# A nanobody against ATP synthase subunit F

An isoleucine set among the glutamates and lysines of a helix is the most distinctive residue of this site on ATP synthase subunit F from Tissierellales. The binder is a nanobody (VHH). Nothing here is measured in a lab: the structures and the effect of every substitution are computed predictions.

Target sequence: MISFAISRNRDVLRGLRLSGIDGVFCKDKNDLKTNFLETKEKKNIGLIILTEPDFNEIEEEVTKVKIKNSLPLIVTIPGINGLEDKNFILKYIKDSIGLKI

Starting nanobody: EVQLLESGGGEVQPGGSLRLSCAASGFTVSNYYMSWYRQAPGKQREWVSVITKRGRTGYAESVKGRFTISRDNAKNTLYLQMSSLRAEDTAVYYCARSRMTPEGYIVLSWGQGTLVTVKP

Computed backbone of the complex, before any changes:
Amino acid sequence: MISFAISRNRDVLRGLRLSGIDGVFCKDKNDLKTNFLETKEKKNIGLIILTEPDFNEIEEEVTKVKIKNSLPLIVTIPGINGLEDKNFILKYIKDSIGLKI
Amino acid sequence: EVQLLESGGGEVQPGGSLRLSCAASGFTVSNYYMSWYRQAPGKQREWVSVITKRGRTGYAESVKGRFTISRDNAKNTLYLQMSSLRAEDTAVYYCARSRMTPEGYIVLSWGQGTLVTVKP
């Protein structure tokens, strides 16, 4: 199972990629929604990472998935530029889902 | 003390309508994700609808277009307007107070439920 980021924010995606987390850039709300709905069906993805602004943009779609409390897990992170403190973002994700590795 | 009191259940003919209410006390409904769930005899409790803190709404596919969730912040009350009811909608309906967290969607409180019976 892998982690995957979906965002309209290139800096966040770039920071996560430097830490080994792949992702897809979305140009607008429709692209964000389409990529989320497609990604949630992929069996090899156990964790989807969204920034809080991106979550708020597609709140209805994400909420319907999170209500099931099943894979994939969906973690929202602050819209902080990841390049300044990528270790903070990774630690935040690990602490949020209970991973200690 | 947090309480959720459902009402408005009853017997109805197929194609009929009912409006469920959930009177909340001990918290403000607009500060939480508020949901309706239902449980048919012999089945697991299933999600029906949600209204988010921001007022966005979501529906299970089986009820989309027929059910409408809403809230009245002045009365601190959650509603479920049910229309075009079918036999498979027969269940005990539960109001739920929930929080969205980075880890997941957590139900904090449940009501005791109100029975909806759609007679053939």

Residues are numbered sequentially along each chain, without an antibody numbering scheme. Each mutant is compared with the reference, meaning the best design so far, and its substitutions are carried forward only if it becomes the new reference.

## The hydrophobic patch on the helix

Q: What does V50K, in the nanobody's CDR2, do to predicted binding?

A: It causes a large predicted loss. V50 rests against target T63 and I67, whereas the lysine mutant cannot be placed reliably on the target. Valine is compact and nonpolar, so the likely problem is fitting a long, charged side chain into a close hydrophobic contact.

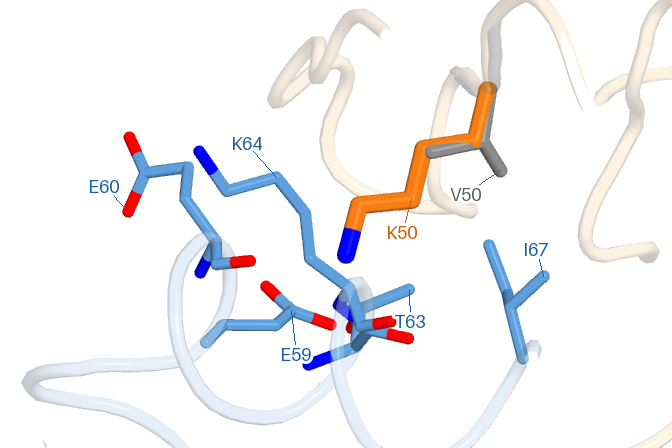
V50K is laid onto the earlier design's pose, with the old side chain in gray, the new one in orange, and target residues including T63, K64 and I67 in blue. The close-ups each come from a single predicted structure, whose polar contacts are dashed; some don't hold up in repeat predictions, and the text doesn't count them.

Q: How does R56K in CDR2 fare together with Y105P in CDR3?

A: The pair is strongly disfavored by the calculation. In the reference, R56 forms a salt bridge with target E60, while Y105 lies against target K66 and I67 and makes a backbone hydrogen bond to target N69. The mutant has no dependable binding geometry. Proline removes the aromatic ring and constrains the backbone, making it a plausible cause, but this mutant cannot separate the two substitutions.

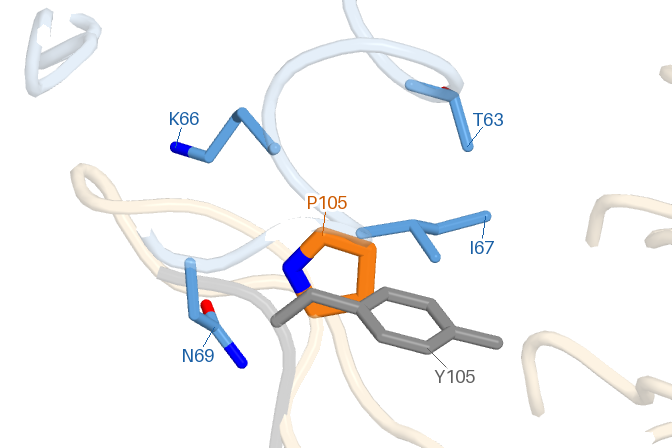
Y105P is overlaid on the earlier design's pose beside target T63, K66, I67 and N69.

## The CDR3 tip and the CDR2 edge

Q: What follows from E103I, at the tip of CDR3?

A: Predicted binding is improved, and this mutant becomes the reference. E103 only grazes target S96, while isoleucine packs against target V75, S96, I97 and K100. The neighboring nanobody residue, P102, also gains a backbone-to-backbone hydrogen bond with T76 on a target strand. The benefit may come from the added packing or from the way the loop settles.

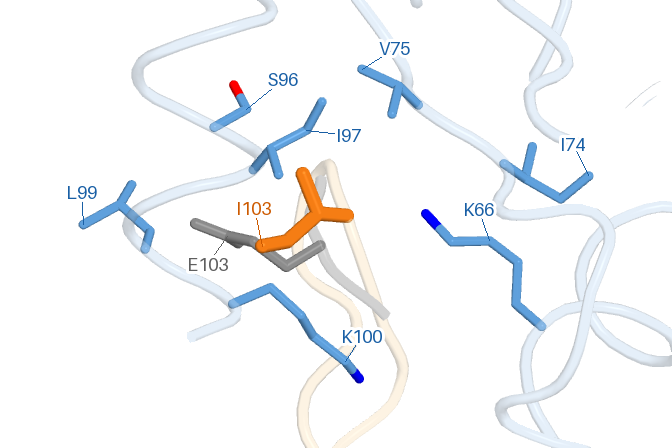
E103I is shown with target residues including V75, S96, I97 and K100.

Q: What is the effect of R54T in CDR2?

A: It gives a predicted loss. In the reference, R54 lies along target N56, hydrogen bonds to its backbone and forms a salt bridge with target E59. Threonine keeps only a faint contact with E59, probably because it lacks arginine's reach and charge. Elsewhere, nanobody R56 loses its salt bridge to target E60, and I103 its packing against target V75.

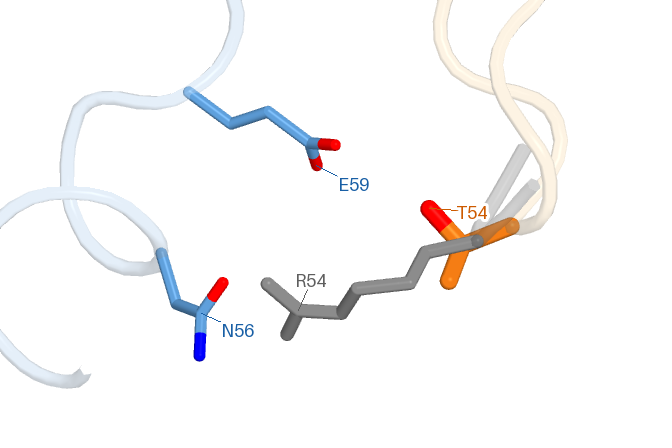
R54T is shown beside target N56 and E59.

Q: How does the calculation treat G104S, in CDR3?

A: The substitution is favored, so the reference now carries E103I and G104S. Glycine has marginal contact with target K66 and N69, and serine with K66 alone. Nanobody R56 gains a hydrogen bond to the backbone of target N56, but I103 loses its packing against target V75, and Y105 its hydrogen bond to target N69. These contacts do not clearly explain the result. Serine may help by making the loop less flexible.

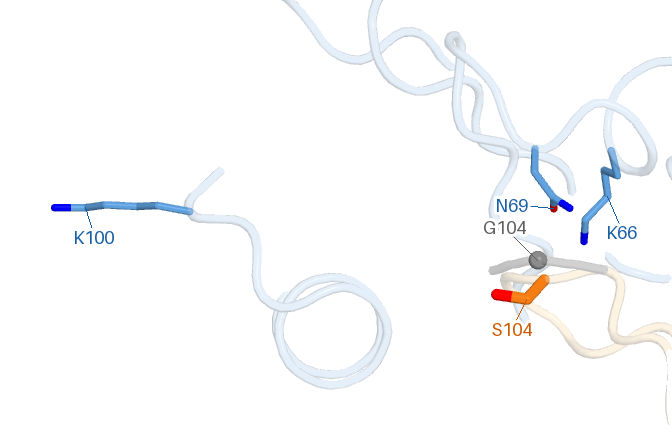
G104S appears with target K66, N69 and K100.

Q: With S104 in place, what does the reverse substitution I103E do?

A: Predicted binding is essentially unchanged, and the reference keeps I103. Isoleucine's packing against target S96 and I97 gives way to glancing contacts with target K66, I74, V75, S96, L99 and K100. Its earlier advantage therefore seems to depend on the rest of the loop.

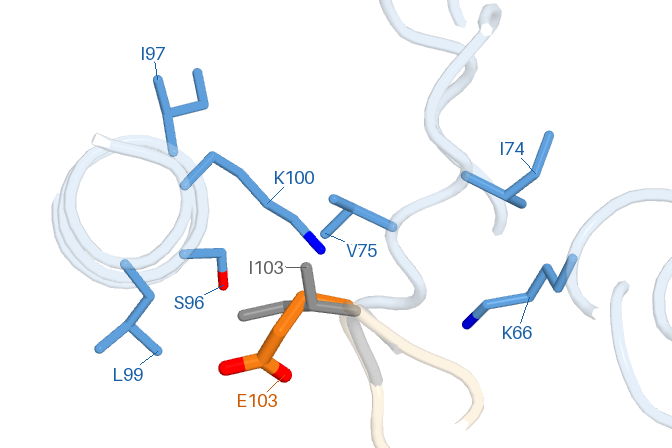
I103E is shown among target residues including K66, S96, I97 and K100.

## CDR1 and CDR2 along the acidic stretch

Q: What happens when CDR2 takes both T52L and G58K?

A: Predicted binding is sharply reduced. T52 sits against target E59, and G58 just reaches target K64; the mutant yields no trustworthy complex. Leucine could crowd the glutamate, and the new lysine could repel the target's lysine, but either substitution or both may be responsible.

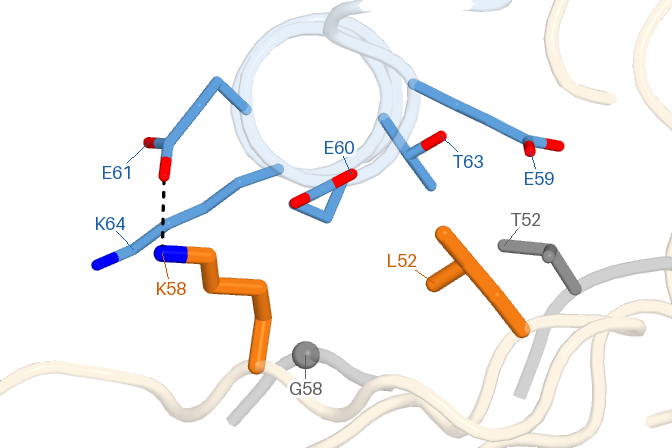
T52L and G58K are shown along target E59, E60, E61, T63 and K64.

Q: What comes of replacing two CDR2 arginines, with R54P and R56W?

A: The result is a large predicted loss. Proline gives up R54's contact with target N56 and scarcely meets target E59. Tryptophan leans on E59 but lacks R56's salt bridge to target E60 and its hydrogen bond to the target N56 backbone. Removing two positive charges opposite an acidic surface is a likely cost, although the share of each substitution is unknown.

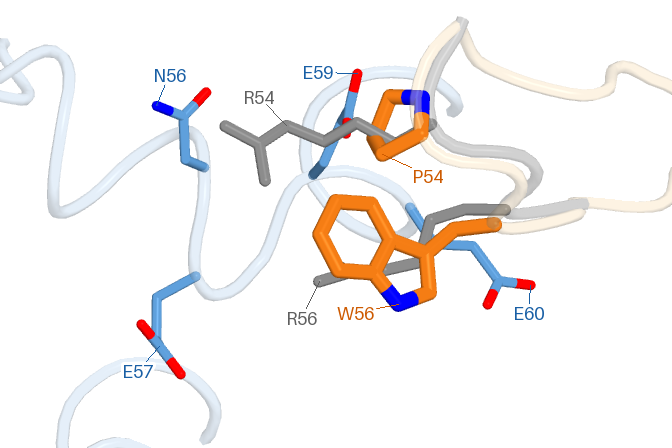
R54P and R56W appear with target N56, E57, E59 and E60.

Q: How does Y33S in CDR1 fare alongside R54K in CDR2?

A: The calculation strongly disfavors this mutant. In the reference, Y33 hydrogen bonds to target E59 and packs against target T63, while R54 contacts target N56. The mutant's placement is too uncertain to read contacts from. Serine seems too short to do both of tyrosine's jobs, though R54K may contribute too.

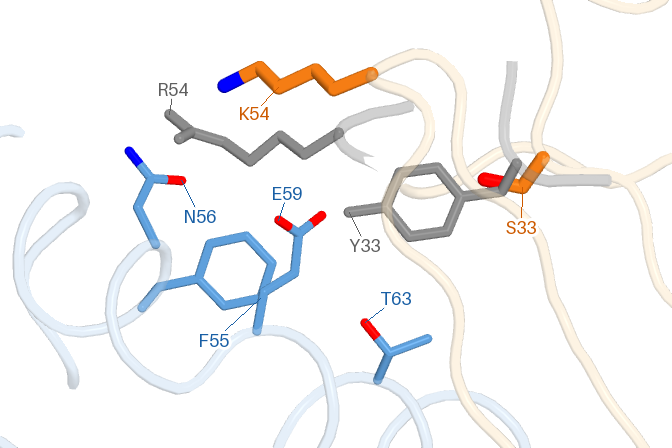
Y33S and R54K are shown near target F55, N56, E59 and T63.

## The far end of the helix

Q: What do T101L and Y105F do together in CDR3?

A: They bring a large predicted loss. The local contacts do not explain it: position 101 keeps its backbone hydrogen bond to target K66, and phenylalanine covers target K66 and I67 as tyrosine does. Nanobody M100 and P102 even gain packing against target F55 and Y92, respectively. The salt bridge from nanobody R56 to target E60 disappears, but that alone is an uncertain explanation.

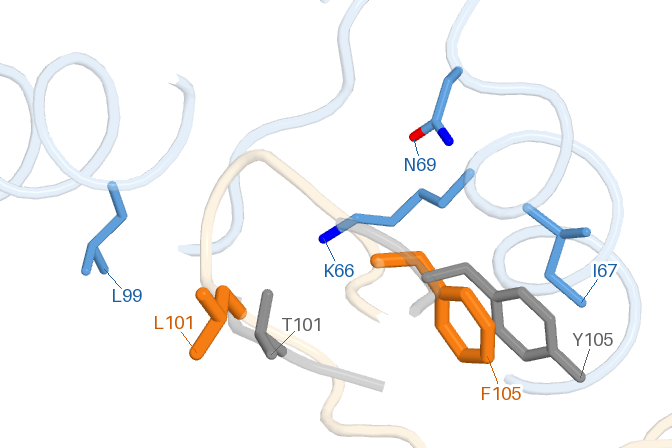
T101L and Y105F are shown with target K66, I67, N69 and L99.

Q: What is the outcome of V50Y in CDR2 combined with Y105V in CDR3?

A: Predicted binding is greatly reduced. Both original residues touch target I67, with Y105 also meeting target K66, and no reliable arrangement emerges after the swap. Tyrosine may be too large at position 50, or valine too small at 105. Keeping the same overall composition does not appear to preserve the fit.

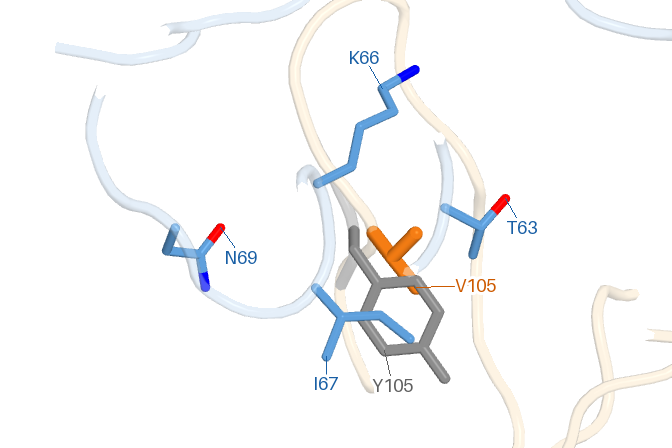
Y105V is shown beside target T63, K66, I67 and N69.

## Long side chains facing the helix

Q: What does R56K, in CDR2, do by itself?

A: It leaves predicted binding about the same, and the reference keeps R56. Lysine still lies against target E60, though without the salt bridge or the hydrogen bond to the target N56 backbone. Nanobody P102 gains contact with target Y92. Those two polar bonds thus appear dispensable when a long, positive side chain remains. The result also points toward Y105P as the problem in the earlier pair, although the reference has since changed.

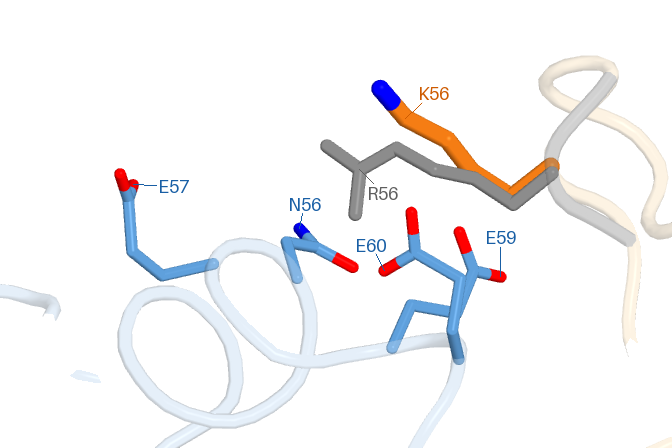
R56K appears with target N56, E57, E59 and E60.

Q: How does M100Y, in CDR3, affect the prediction?

A: It is heavily disfavored by the calculation. M100 fits against target T63 and K66, while the tyrosine mutant finds no well-defined position on the target. A flexible methionine can probably follow the helix surface where a rigid, bulky ring cannot.

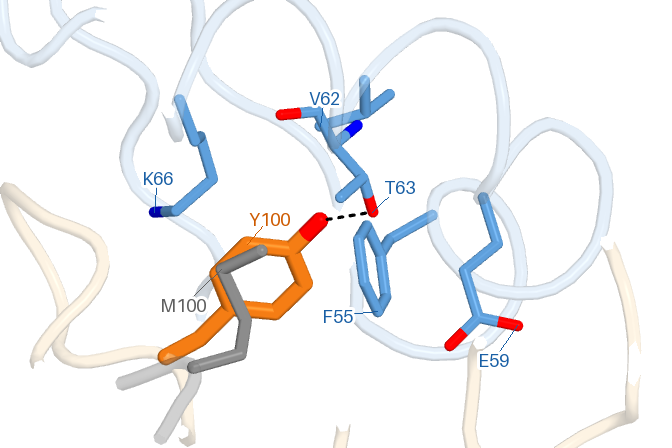
M100Y is shown among target F55, E59, V62, T63 and K66.

Q: What does M100S do at the same position?

A: This is also a large predicted loss. Serine hydrogen bonds to target K66 but gives up methionine's packing against target T63 and K66. Nanobody P102 loses its backbone hydrogen bond to that lysine, and new contacts from I103 to target L73 and V75 do not compensate. Taken with M100Y, this suggests that position 100 needs both nonpolar length and flexibility.

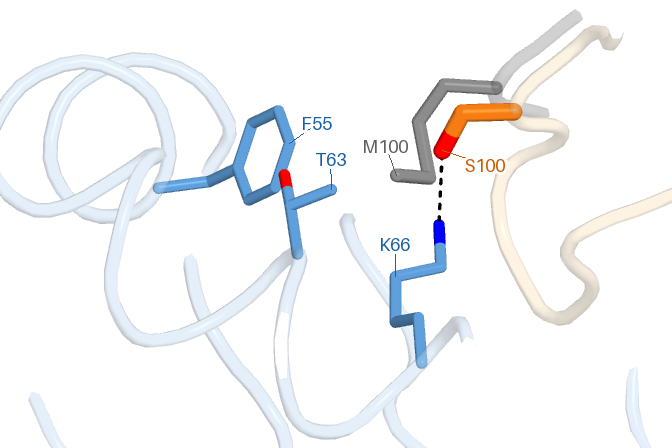
M100S is shown with target F55, T63 and K66.

Q: How does R54Y in CDR2 compare with the reference?

A: Predicted binding is much reduced. Tyrosine packs against target E59, whereas arginine contacts target N56. Nearby, nanobody R56 shifts its packing and salt bridge from target E60 to E59. With both threonine and tyrosine disfavored, position 54 seems to benefit from arginine's charge and shape, perhaps partly through its effect on R56.

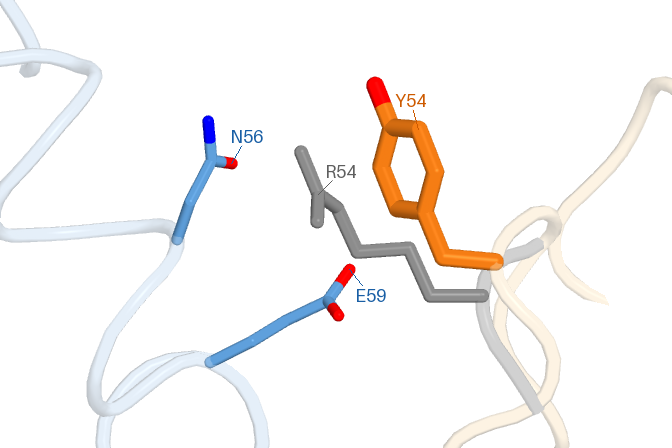
R54Y appears beside target N56 and E59.

## The rim of the site and the middle of the helix

Q: What is the effect of I103L at the CDR3 tip?

A: There is no appreciable predicted gain or loss, so the reference stands. Leucine keeps the contact with target S96 and trades target I97 for V75. As with I103E, the position looks tolerant when S104 is present.

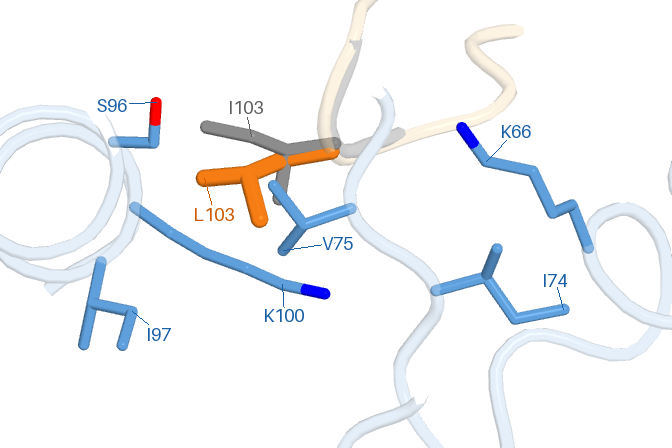
I103L is shown with target residues including V75, S96 and I97.

Q: What happens when G58A in CDR2 is paired with I103E in CDR3?

A: The pair gives a predicted gain and becomes the reference. Alanine packs against target K64, which glycine only skims. E103 retains contact with target S96 but not I97, and nanobody M100 gains packing against target F55. Because I103E alone is neutral on the same reference, G58A is the likelier source of the gain, perhaps by setting a methyl group against the lysine's hydrocarbon chain. It is not tested alone, so the two may cooperate.

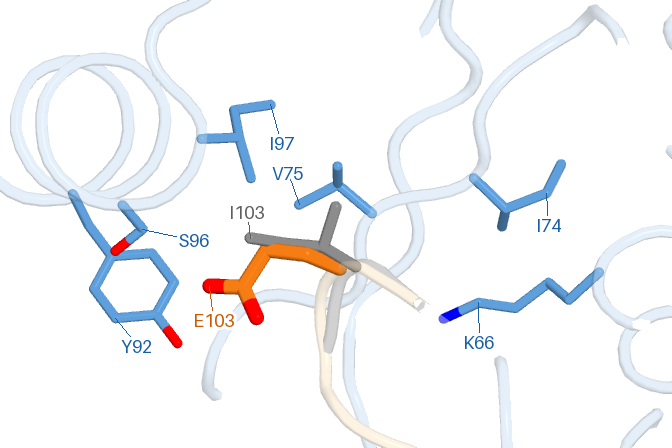
I103E is shown near target residues including Y92, S96 and I97.

Q: How does T57Y in CDR2 fare with M100V in CDR3?

A: Predicted binding is reduced. Position 57 has only slight contact with target E60 as either threonine or tyrosine. Valine keeps methionine's contact with target K66 but loses target F55 and T63. That fits a need for reach at position 100, though an effect of T57Y cannot be excluded.

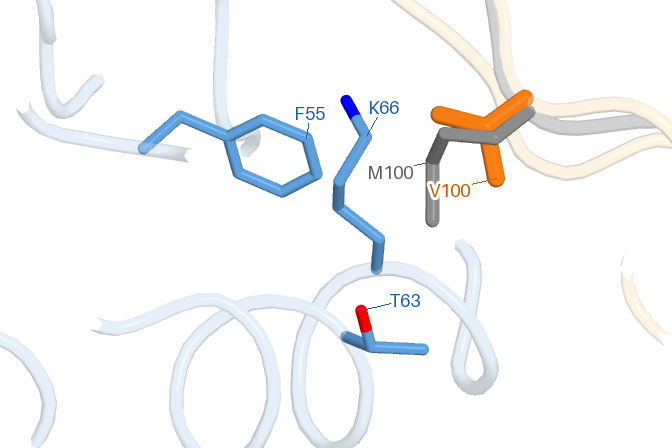
M100V is shown beside target F55, T63 and K66.

## The whole interface

The best design overall is the mutant made with G58A and I103E. Since position 103 is back to glutamate, it differs from the start only by G58A and G104S. It shows a large predicted gain over the start, and its interface is modelled with confidence.

Final nanobody: EVQLLESGGGEVQPGGSLRLSCAASGFTVSNYYMSWYRQAPGKQREWVSVITKRGRTAYAESVKGRFTISRDNAKNTLYLQMSSLRAEDTAVYYCARSRMTPESYIVLSWGQGTLVTVKP

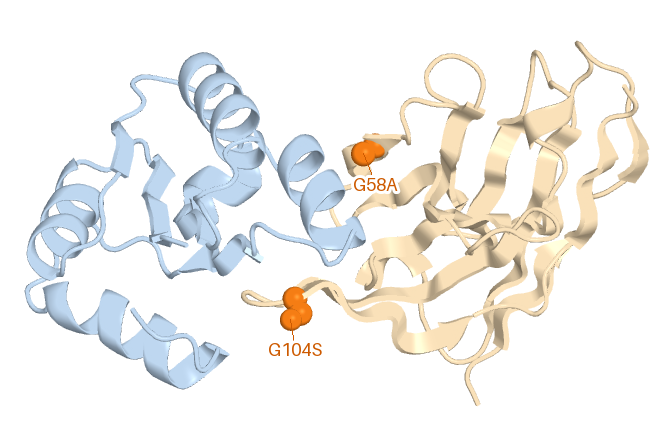
The final complex is shown with the target in pale blue, the nanobody in pale orange, and the side chains changed by G58A and G104S as orange spheres.

## What this target wants from a binder

The predictions favor nonpolar cover for target I67, supplied by nanobody W47 in the framework, a compact V50 and an aromatic Y105. Nearby, they favor a long, flexible methionine at nanobody position 100, spanning target F55, T63 and K66. The CDR3 backbone adds hydrogen bonds to target K66 and T76.

Opposite target N56, E59 and E60, the favored side chains are positive or able to hydrogen bond: arginine at nanobody position 54 and arginine or lysine at 56, with Y33 and T52 retained. Small residues complete the favored design, with alanine at 58 against target K64 and serine at 104. With that serine present, position 103 accepts glutamate, isoleucine or leucine.

The predictions argue against lysine at nanobody position 50, threonine or tyrosine at 54, and serine or tyrosine at 100. They also suggest caution in replacing Y33, T52 or Y105, or in placing lysine at 58, although that evidence comes only from paired substitutions.